The target is a Bowman-Birk serine protease inhibitor family domain from switchgrass, Panicum virgatum.

Target sequence: MGIFAAVAKENAVVESKAIDINPGQLKCCTNCNFSFSGLYTCDDVKKDCDPVCKKCVAVKTYSGNKFRCTDTFLGICGPKC

The binder is an antibody Fv, starting from: VH: EVKLHQSGAELVNPGASVKISCKAPGYTLTNAWIEWVKQRPGHGLEWIGEIYAGNGKTNYNEKFKDKATFTADTSSNTAYMQLSSLTSDDSAVYYCAKRNTPYWGQGTTVTVSS VL: DIELTQSPSSMYASLGERVTITCKASQDIGGNINWFQQKPGKSPKTLIYHNSILADGVPSRFSGSGSGQDYSLIISSLEFEDMGIYYCLQNKGLPPTFGGGTKLELK

The two are predicted to dock like this:
Amino acid sequence: MGIFAAVAKENAVVESKAIDINPGQLKCCTNCNFSFSGLYTCDDVKKDCDPVCKKCVAVKTYSGNKFRCTDTFLGICGPKC
Amino acid sequence: EVKLHQSGAELVNPGASVKISCKAPGYTLTNAWIEWVKQRPGHGLEWIGEIYAGNGKTNYNEKFKDKATFTADTSSNTAYMQLSSLTSDDSAVYYCAKRNTPYWGQGTTVTVSS
Amino acid sequence: DIELTQSPSSMYASLGERVTITCKASQDIGGNINWFQQKPGKSPKTLIYHNSILADGVPSRFSGSGSGQDYSLIISSLEFEDMGIYYCLQNKGLPPTFGGGTKLELK
Repeated sequence: MGIFAAVAKENAVVESKAIDINPGQLKCCTNCNFSFSGLYTCDDVKKDCDPVCKKCVAVKTYSGNKFRCTDTFLGICGPKC
Repeated sequence: EVKLHQSGAELVNPGASVKISCKAPGYTLTNAWIEWVKQRPGHGLEWIGEIYAGNGKTNYNEKFKDKATFTADTSSNTAYMQLSSLTSDDSAVYYCAKRNTPYWGQGTTVTVSS
Repeated sequence: DIELTQSPSSMYASLGERVTITCKASQDIGGNINWFQQKPGKSPKTLIYHNSILADGVPSRFSGSGSGQDYSLIISSLEFEDMGIYYCLQNKGLPPTFGGGTKLELK
């Protein structure tokens, strides 16, 4: 029961669109959001996104620009930081 | 402590639609899945589906894909579930939940009259 | 669909007692299990994510463990406020599915 089986089952619920899922893990994630469908996102705002991160979005803060990885992960985002 | 607040009870006629709101005062929903769950006596808990409020991506239980429609308004921190073509089988308590907080919404009772 | 069988369906326990509620999956779910508590007349409350991670504000007397198909929710010392119905949910396969519940009552 690999990643492909999980993705295939999820795609049966969402008919016409491929699911863009990151099969990797962040180096760490303190604020990992979970879904009932087994998808995960990380809320962390950091100086840089990890290299594994495919969709890195700038977030304005009072201390300057920081970044959030907005990828959807197939498993838990990573160990806590 | 942040809690999800749902809209009030609905008494509706068969064939009507209802739109249930789920609000998260005090924090931003943009990076959260909002889960929708149905509860009826004798049927336990059923997952209806979910919406990722940040980009509007939805996942539906196939059982409910023609019954439920999810939307979210990030400016008001509110998620919505619309139930269409209501029948007596749709009479239930409906919950919204966000898994990173322990508390689900207080529930919205929908009663479809005969 | 992945079926979850909770045991027992109901039980009585005394204050201070260690309580174990089990959830058996119809296939290996790799620790993708979550636990909820519902008190009478109240909405469910999330206790545990991902087998063993406590939700914010949940007392440390709650814990989760297990692997493969066999999982448990443990209350190390029962408090009066712990009465209610407990549900497991698997988020390994689609659709996610709930167990039938375990009603916990004071002896």

The site centres on the target's N33 to D43 stretch, where F36 sits between the heavy and light chains. Numbering is sequential along each chain; residues marked heavy or light are the antibody's, and all others are the target's. Every structure and binding outcome here is computed, not measured.

## Light 50, 90 and 91

Light H50->I/Q90->F/N91->L likely makes a poorer binder than the parent sequence. In the parent, light H50 lies against I76, light Q90 grazes F36, and light N91 hydrogen-bonds to the S35 backbone. Leucine cannot make that bond, but the variant has no reliable pose to confirm a cause.

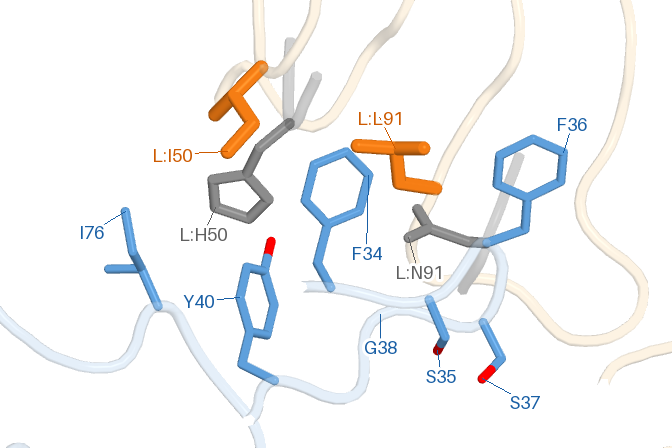
Light N91->L and H50->I near target S35, F36 and I76, with old side chains gray, new ones orange and target residues blue. Each close-up shows one of several predicted models, with close polar atoms joined by dashes; only those that persist from model to model count as bonds in the text.

## Heavy 35 and 50, light 94

Heavy E35->L/E50->Q with light L94->N is predicted to bind far worse than the parent sequence. Both glutamates hydrogen-bond to the F36 backbone, while heavy E50 and light L94 contact S37. Disturbing this network may be the cost, though the new pose is uncertain.

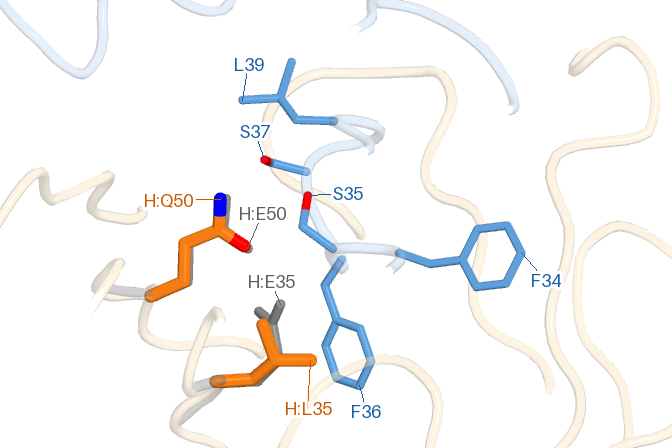
Heavy E35->L/E50->Q, overlaid on the parent pose, near target S35, F36 and S37.

## Light 96

Light P96->L seems to diminish affinity greatly. This CDR-L3 proline rests against F36. No dependable pose emerges, but leucine may crowd the ring or alter a loop shape that proline holds.

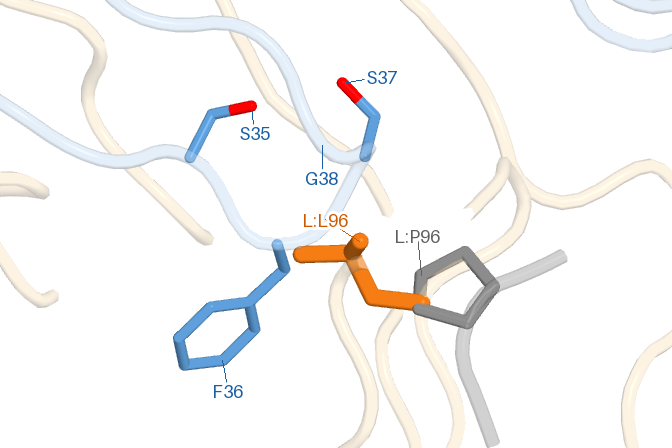
Light P96->L, overlaid on the parent pose, near target F36 and S37.

## Heavy 100, light 51 and 91

Heavy N100->P with light N51->S/N91->D is likely a much poorer binder. Heavy N100 hydrogen-bonds to N33 and light N91 to the S35 backbone, while light N51 has no stable contact. The variant cannot be placed reliably, and the three effects are not separated.

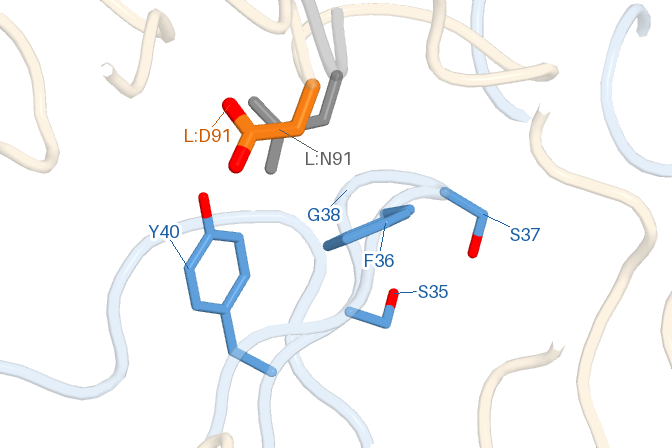
Light N91->D, overlaid on the parent pose, near target S35, F36 and G38.

## Heavy 100

Heavy N100->P alone is predicted to be on par with the parent sequence, which is kept. Proline trades the N33 hydrogen bond for contact with F34, and heavy R99 bonds to N33 instead; heavy Y52 leaves T41. This suggests the previous variant's loss involves its light changes.

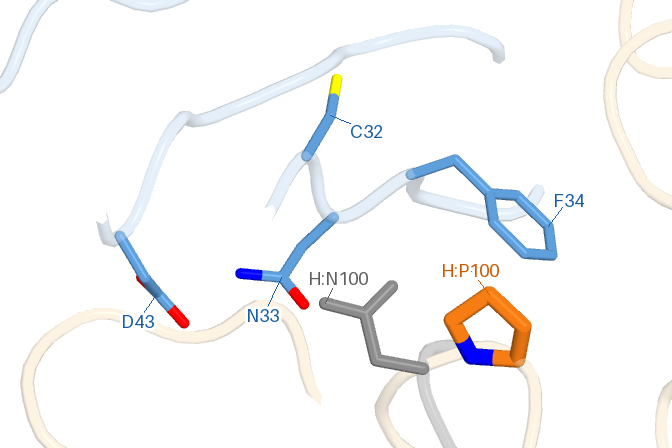
Heavy N100->P near target N33 and F34.

## Heavy 98

Heavy K98->L seems to leave affinity intact, and the parent is kept. This CDR-H3 lysine only brushes N33 and leucine makes no lasting contact, so there is apparently little to lose here. Heavy Y52 again leaves T41.

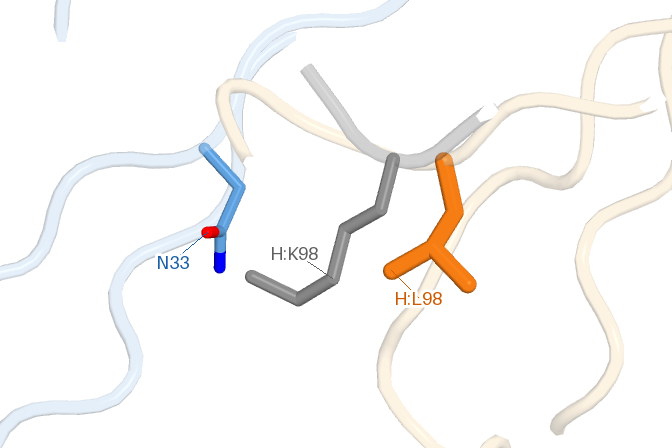
Heavy K98->L near target N33.

## Heavy 99

Heavy R99->Q likely makes a better binder and becomes the parent sequence. Arginine lies against F34, whereas glutamine reaches both F34 and F36. A shorter, neutral side chain plausibly fits better between the rings. Heavy K98 also gains a salt bridge to D43, light T46 meets F34, and heavy K57 meets K17.

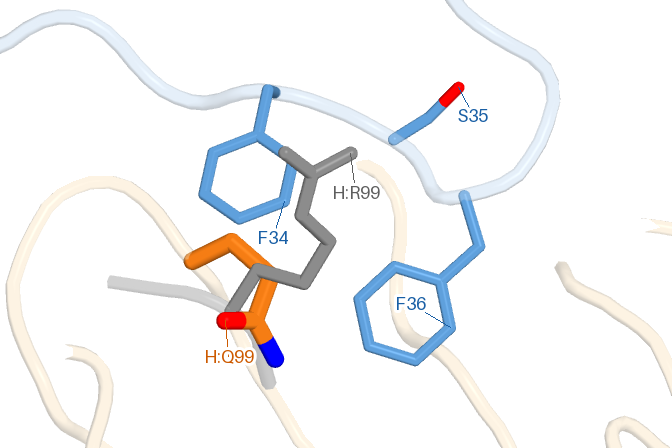
Heavy R99->Q near target F34 and F36.

## Light 89

Light L89->Y is predicted to bind far worse than the parent sequence. Tyrosine still touches F36, but light F36 loses that ring, light T46 loses F34, and heavy Y27 loses its hydrogen bond to D43. The larger side chain probably overfills the pocket.

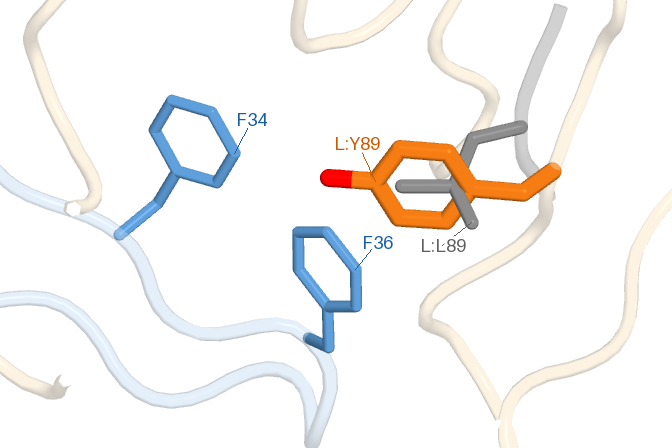
Light L89->Y near target F34 and F36.

## Heavy 57, light 50 and 89

Heavy K57->F with light H50->Y/L89->K seems to diminish affinity sharply. The original residues touch K17, I76 and F36, respectively. Lysine would put a charge in the nonpolar F36 pocket, a plausible but unisolated cause in a variant with no trustworthy pose.

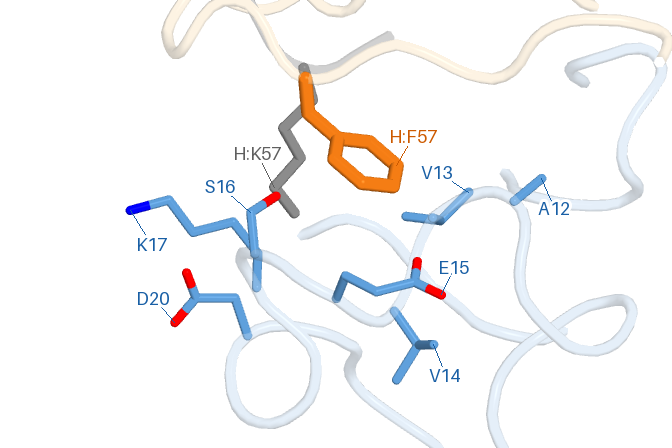
Heavy K57->F, overlaid on the parent pose, near target S16 and K17.

## Heavy 31, 32 and 33

Heavy N31->W/A32->S/W33->Y is likely a far better binder and becomes the parent sequence. In CDR-H1, heavy W31 gives up asparagine's hydrogen bonds to T41, C42 and D43, but spreads over V57 as well as R68 and T70. Heavy Y33 keeps S35 and L39, adds T41, and hydrogen-bonds to T72. Heavy S32 has no stable contact.

Broader aromatic coverage may outweigh the lost bonds, which include that of heavy E50 to the F36 backbone, though no single change can take the credit.

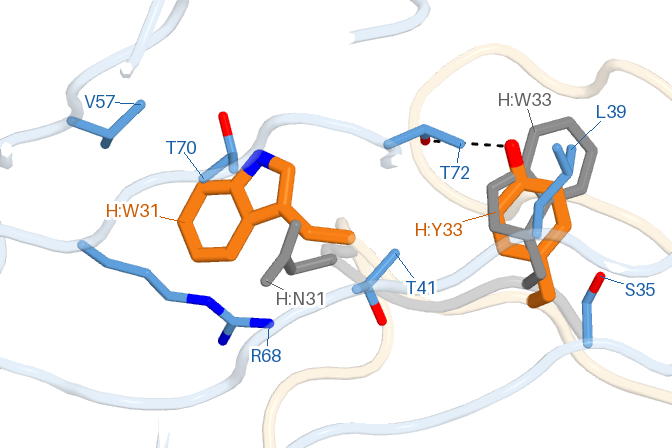
Heavy N31->W/W33->Y near target L39, T41, V57, R68, T70 and T72.

## Heavy 33

Heavy Y33->A is predicted to bind worse than the parent sequence. Alanine only grazes S35, giving up L39, T41 and the T72 hydrogen bond. The pose shifts and heavy W31 leaves V57, suggesting that tyrosine helps seat the loop.

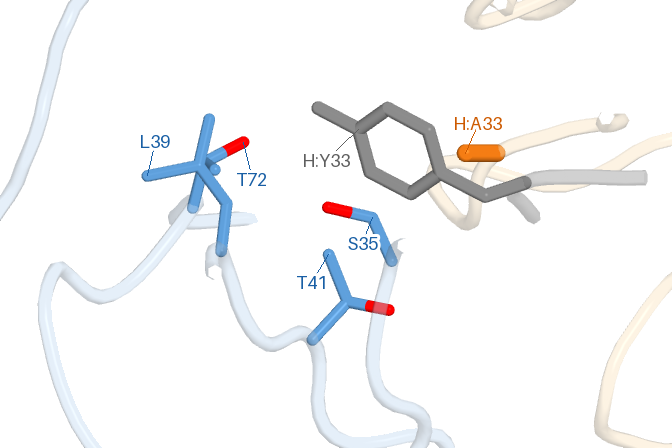
Heavy Y33->A near target S35, L39, T41 and T72.

## Heavy 100, light 34 and 89

Heavy N100->V with light N34->Y/L89->Y seems to diminish affinity greatly. Valine touches N33 but loses the hydrogen bonds to C32 and N33. Light Y34 and light Y89 add bonds to Y40 and the F36 backbone, yet the pose shifts and light N91 loses S35 and F36. Crowding is plausible, since light L89->Y also fares badly alone.

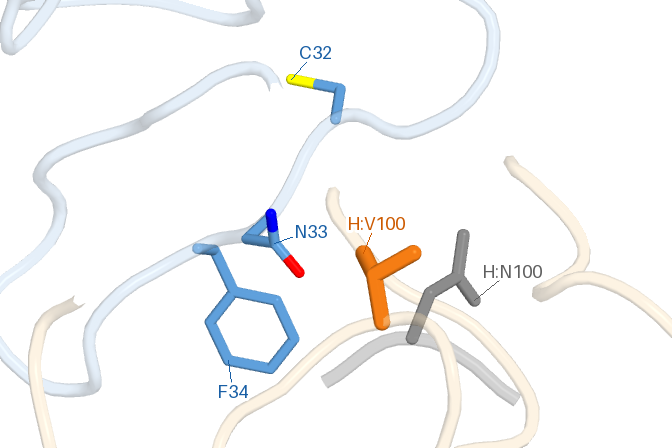
Heavy N100->V near target C32, N33 and F34.

## Heavy 99 revisited

Heavy Q99->R likely makes a much poorer binder. The restored arginine leaves F34 and F36 for N33 and a salt bridge with D43, while heavy K98 loses its bond to N33. The ion pair apparently cannot replace contact with the two rings.

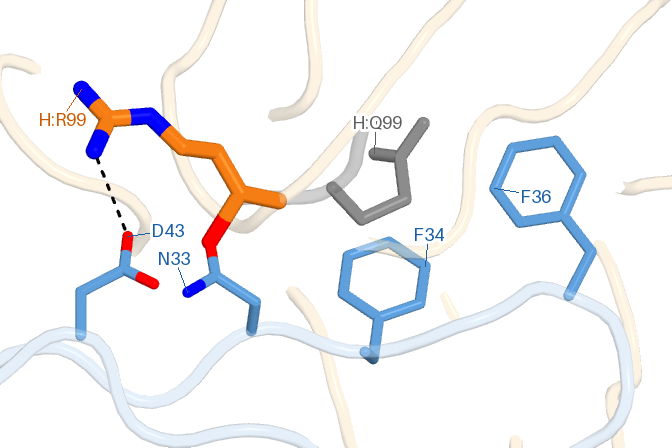
Heavy Q99->R near target N33, F34, F36 and D43.

## Heavy 28, 33 and 99

Heavy T28->E/Y33->K/Q99->L is predicted to bind far worse than the parent sequence. Heavy K33 bonds to S37 but abandons tyrosine's contacts, and heavy W31 leaves V57. Heavy L99 keeps F34 but swaps F36 for S35, and heavy E28 loses a faint touch on R68. The losses at heavy 33 and 99 may both contribute.

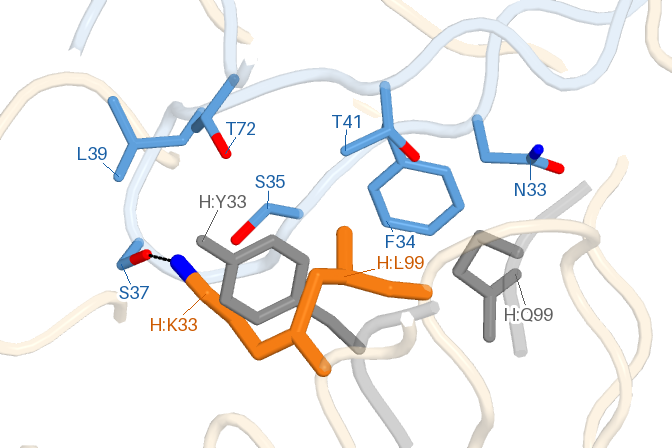
Heavy Y33->K/Q99->L near target F34, S35, S37 and T72.

## Heavy 35 and 57, light 54

Heavy E35->T/K57->S with light L54->S seems to diminish affinity markedly. Threonine still touches F36 but loses S35 and the F36 backbone bond, probably because it is too short. Heavy Y33 also loses its T72 bond. The serines sit at the rim, by K17 and K80, making heavy 35 the likeliest cause, though it is not tested alone.

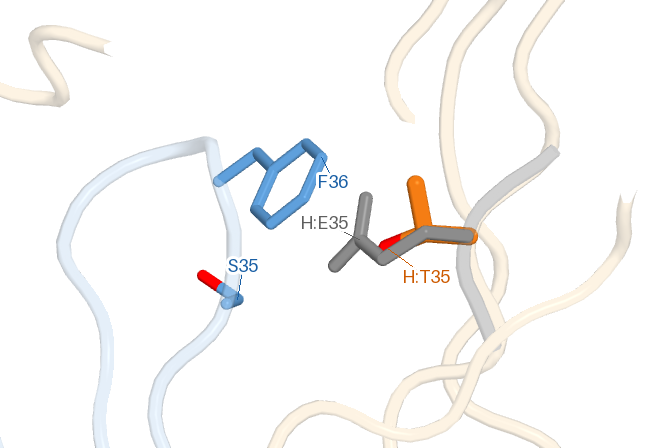
Heavy E35->T near target S35 and F36.

## Light 91

Light N91->D is likely a far poorer binder. Asparagine bonds to the S35 backbone and lies against F36 and G38. Aspartate bonds instead to N33, F36 and S37 in a shifted pose, and light H50 leaves I76. Its side chain lacks asparagine's hydrogen-bond donor and brings a charge beside F36, which may force the rearrangement.

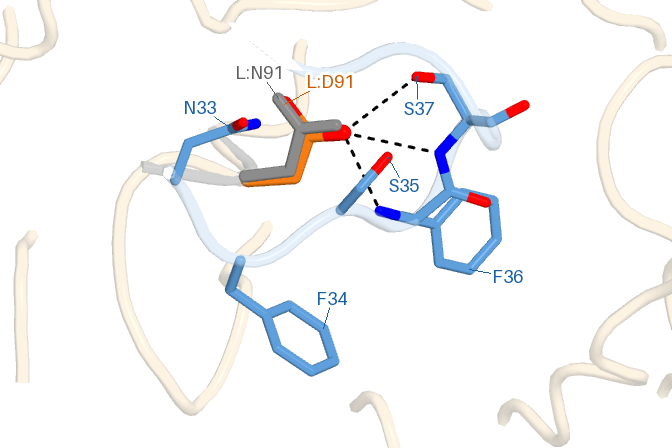
Light N91->D, with the parent overlaid on the new pose, near target N33, S35, F36 and S37.

## Heavy 52

Heavy Y52->G is predicted to bind far worse than the parent sequence. This CDR-H2 tyrosine only brushes T70 and T72, so its own contacts do not explain the drop. With glycine, heavy W31 leaves V57 and heavy Y33 loses its T72 bond, suggesting that the ring supports CDR-H1.

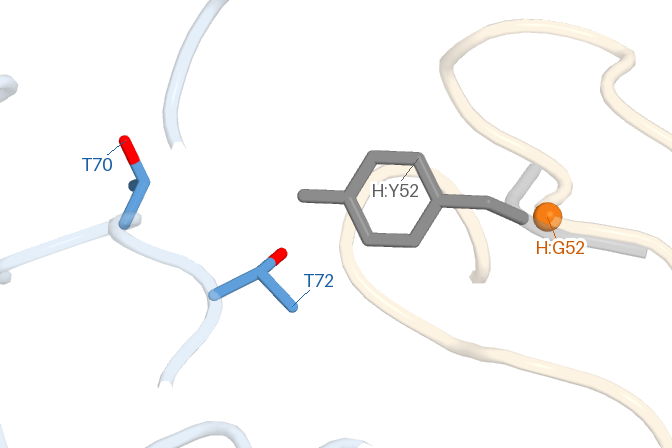
Heavy Y52->G near target T70 and T72.

## What the target favors

The best design carries heavy N31->W/A32->S/W33->Y/R99->Q. It has a confidently modelled interface and is predicted to bind far better than the starting antibody.

Final sequence: VH: EVKLHQSGAELVNPGASVKISCKAPGYTLTWSYIEWVKQRPGHGLEWIGEIYAGNGKTNYNEKFKDKATFTADTSSNTAYMQLSSLTSDDSAVYYCAKQNTPYWGQGTTVTVSS VL: DIELTQSPSSMYASLGERVTITCKASQDIGGNINWFQQKPGKSPKTLIYHNSILADGVPSRFSGSGSGQDYSLIISSLEFEDMGIYYCLQNKGLPPTFGGGTKLELK

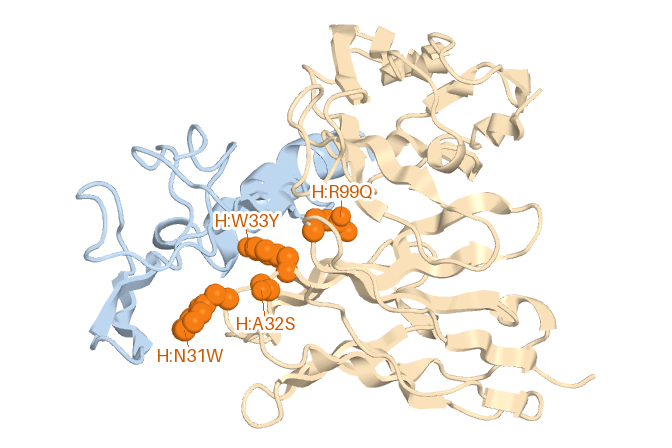
The final complex, with the target pale blue, the binder pale orange and the changed side chains as orange spheres.

The predictions favor a snug, largely nonpolar pocket for F36, lined by heavy V37, W47 and W104 and light F36, L89 and P96. Beside it, they favor neutral heavy Q99 against F34 and F36, with heavy E35 and light N91 hydrogen-bonding to the target backbone. Further out, they favor aromatics: heavy W31 over V57, R68 and T70, heavy Y33 reaching from L39 to T72, and heavy Y52 as their likely support. Heavy 98 and 100 each tolerate a substitution, at least in the starting antibody.

The predictions disfavor extra bulk at light 89 or 96, aspartate at light 91, arginine at heavy 99, and removing the rings at heavy 33 or 52. New hydrogen bonds or salt bridges are not expected to help when they displace the fit around F34 and F36.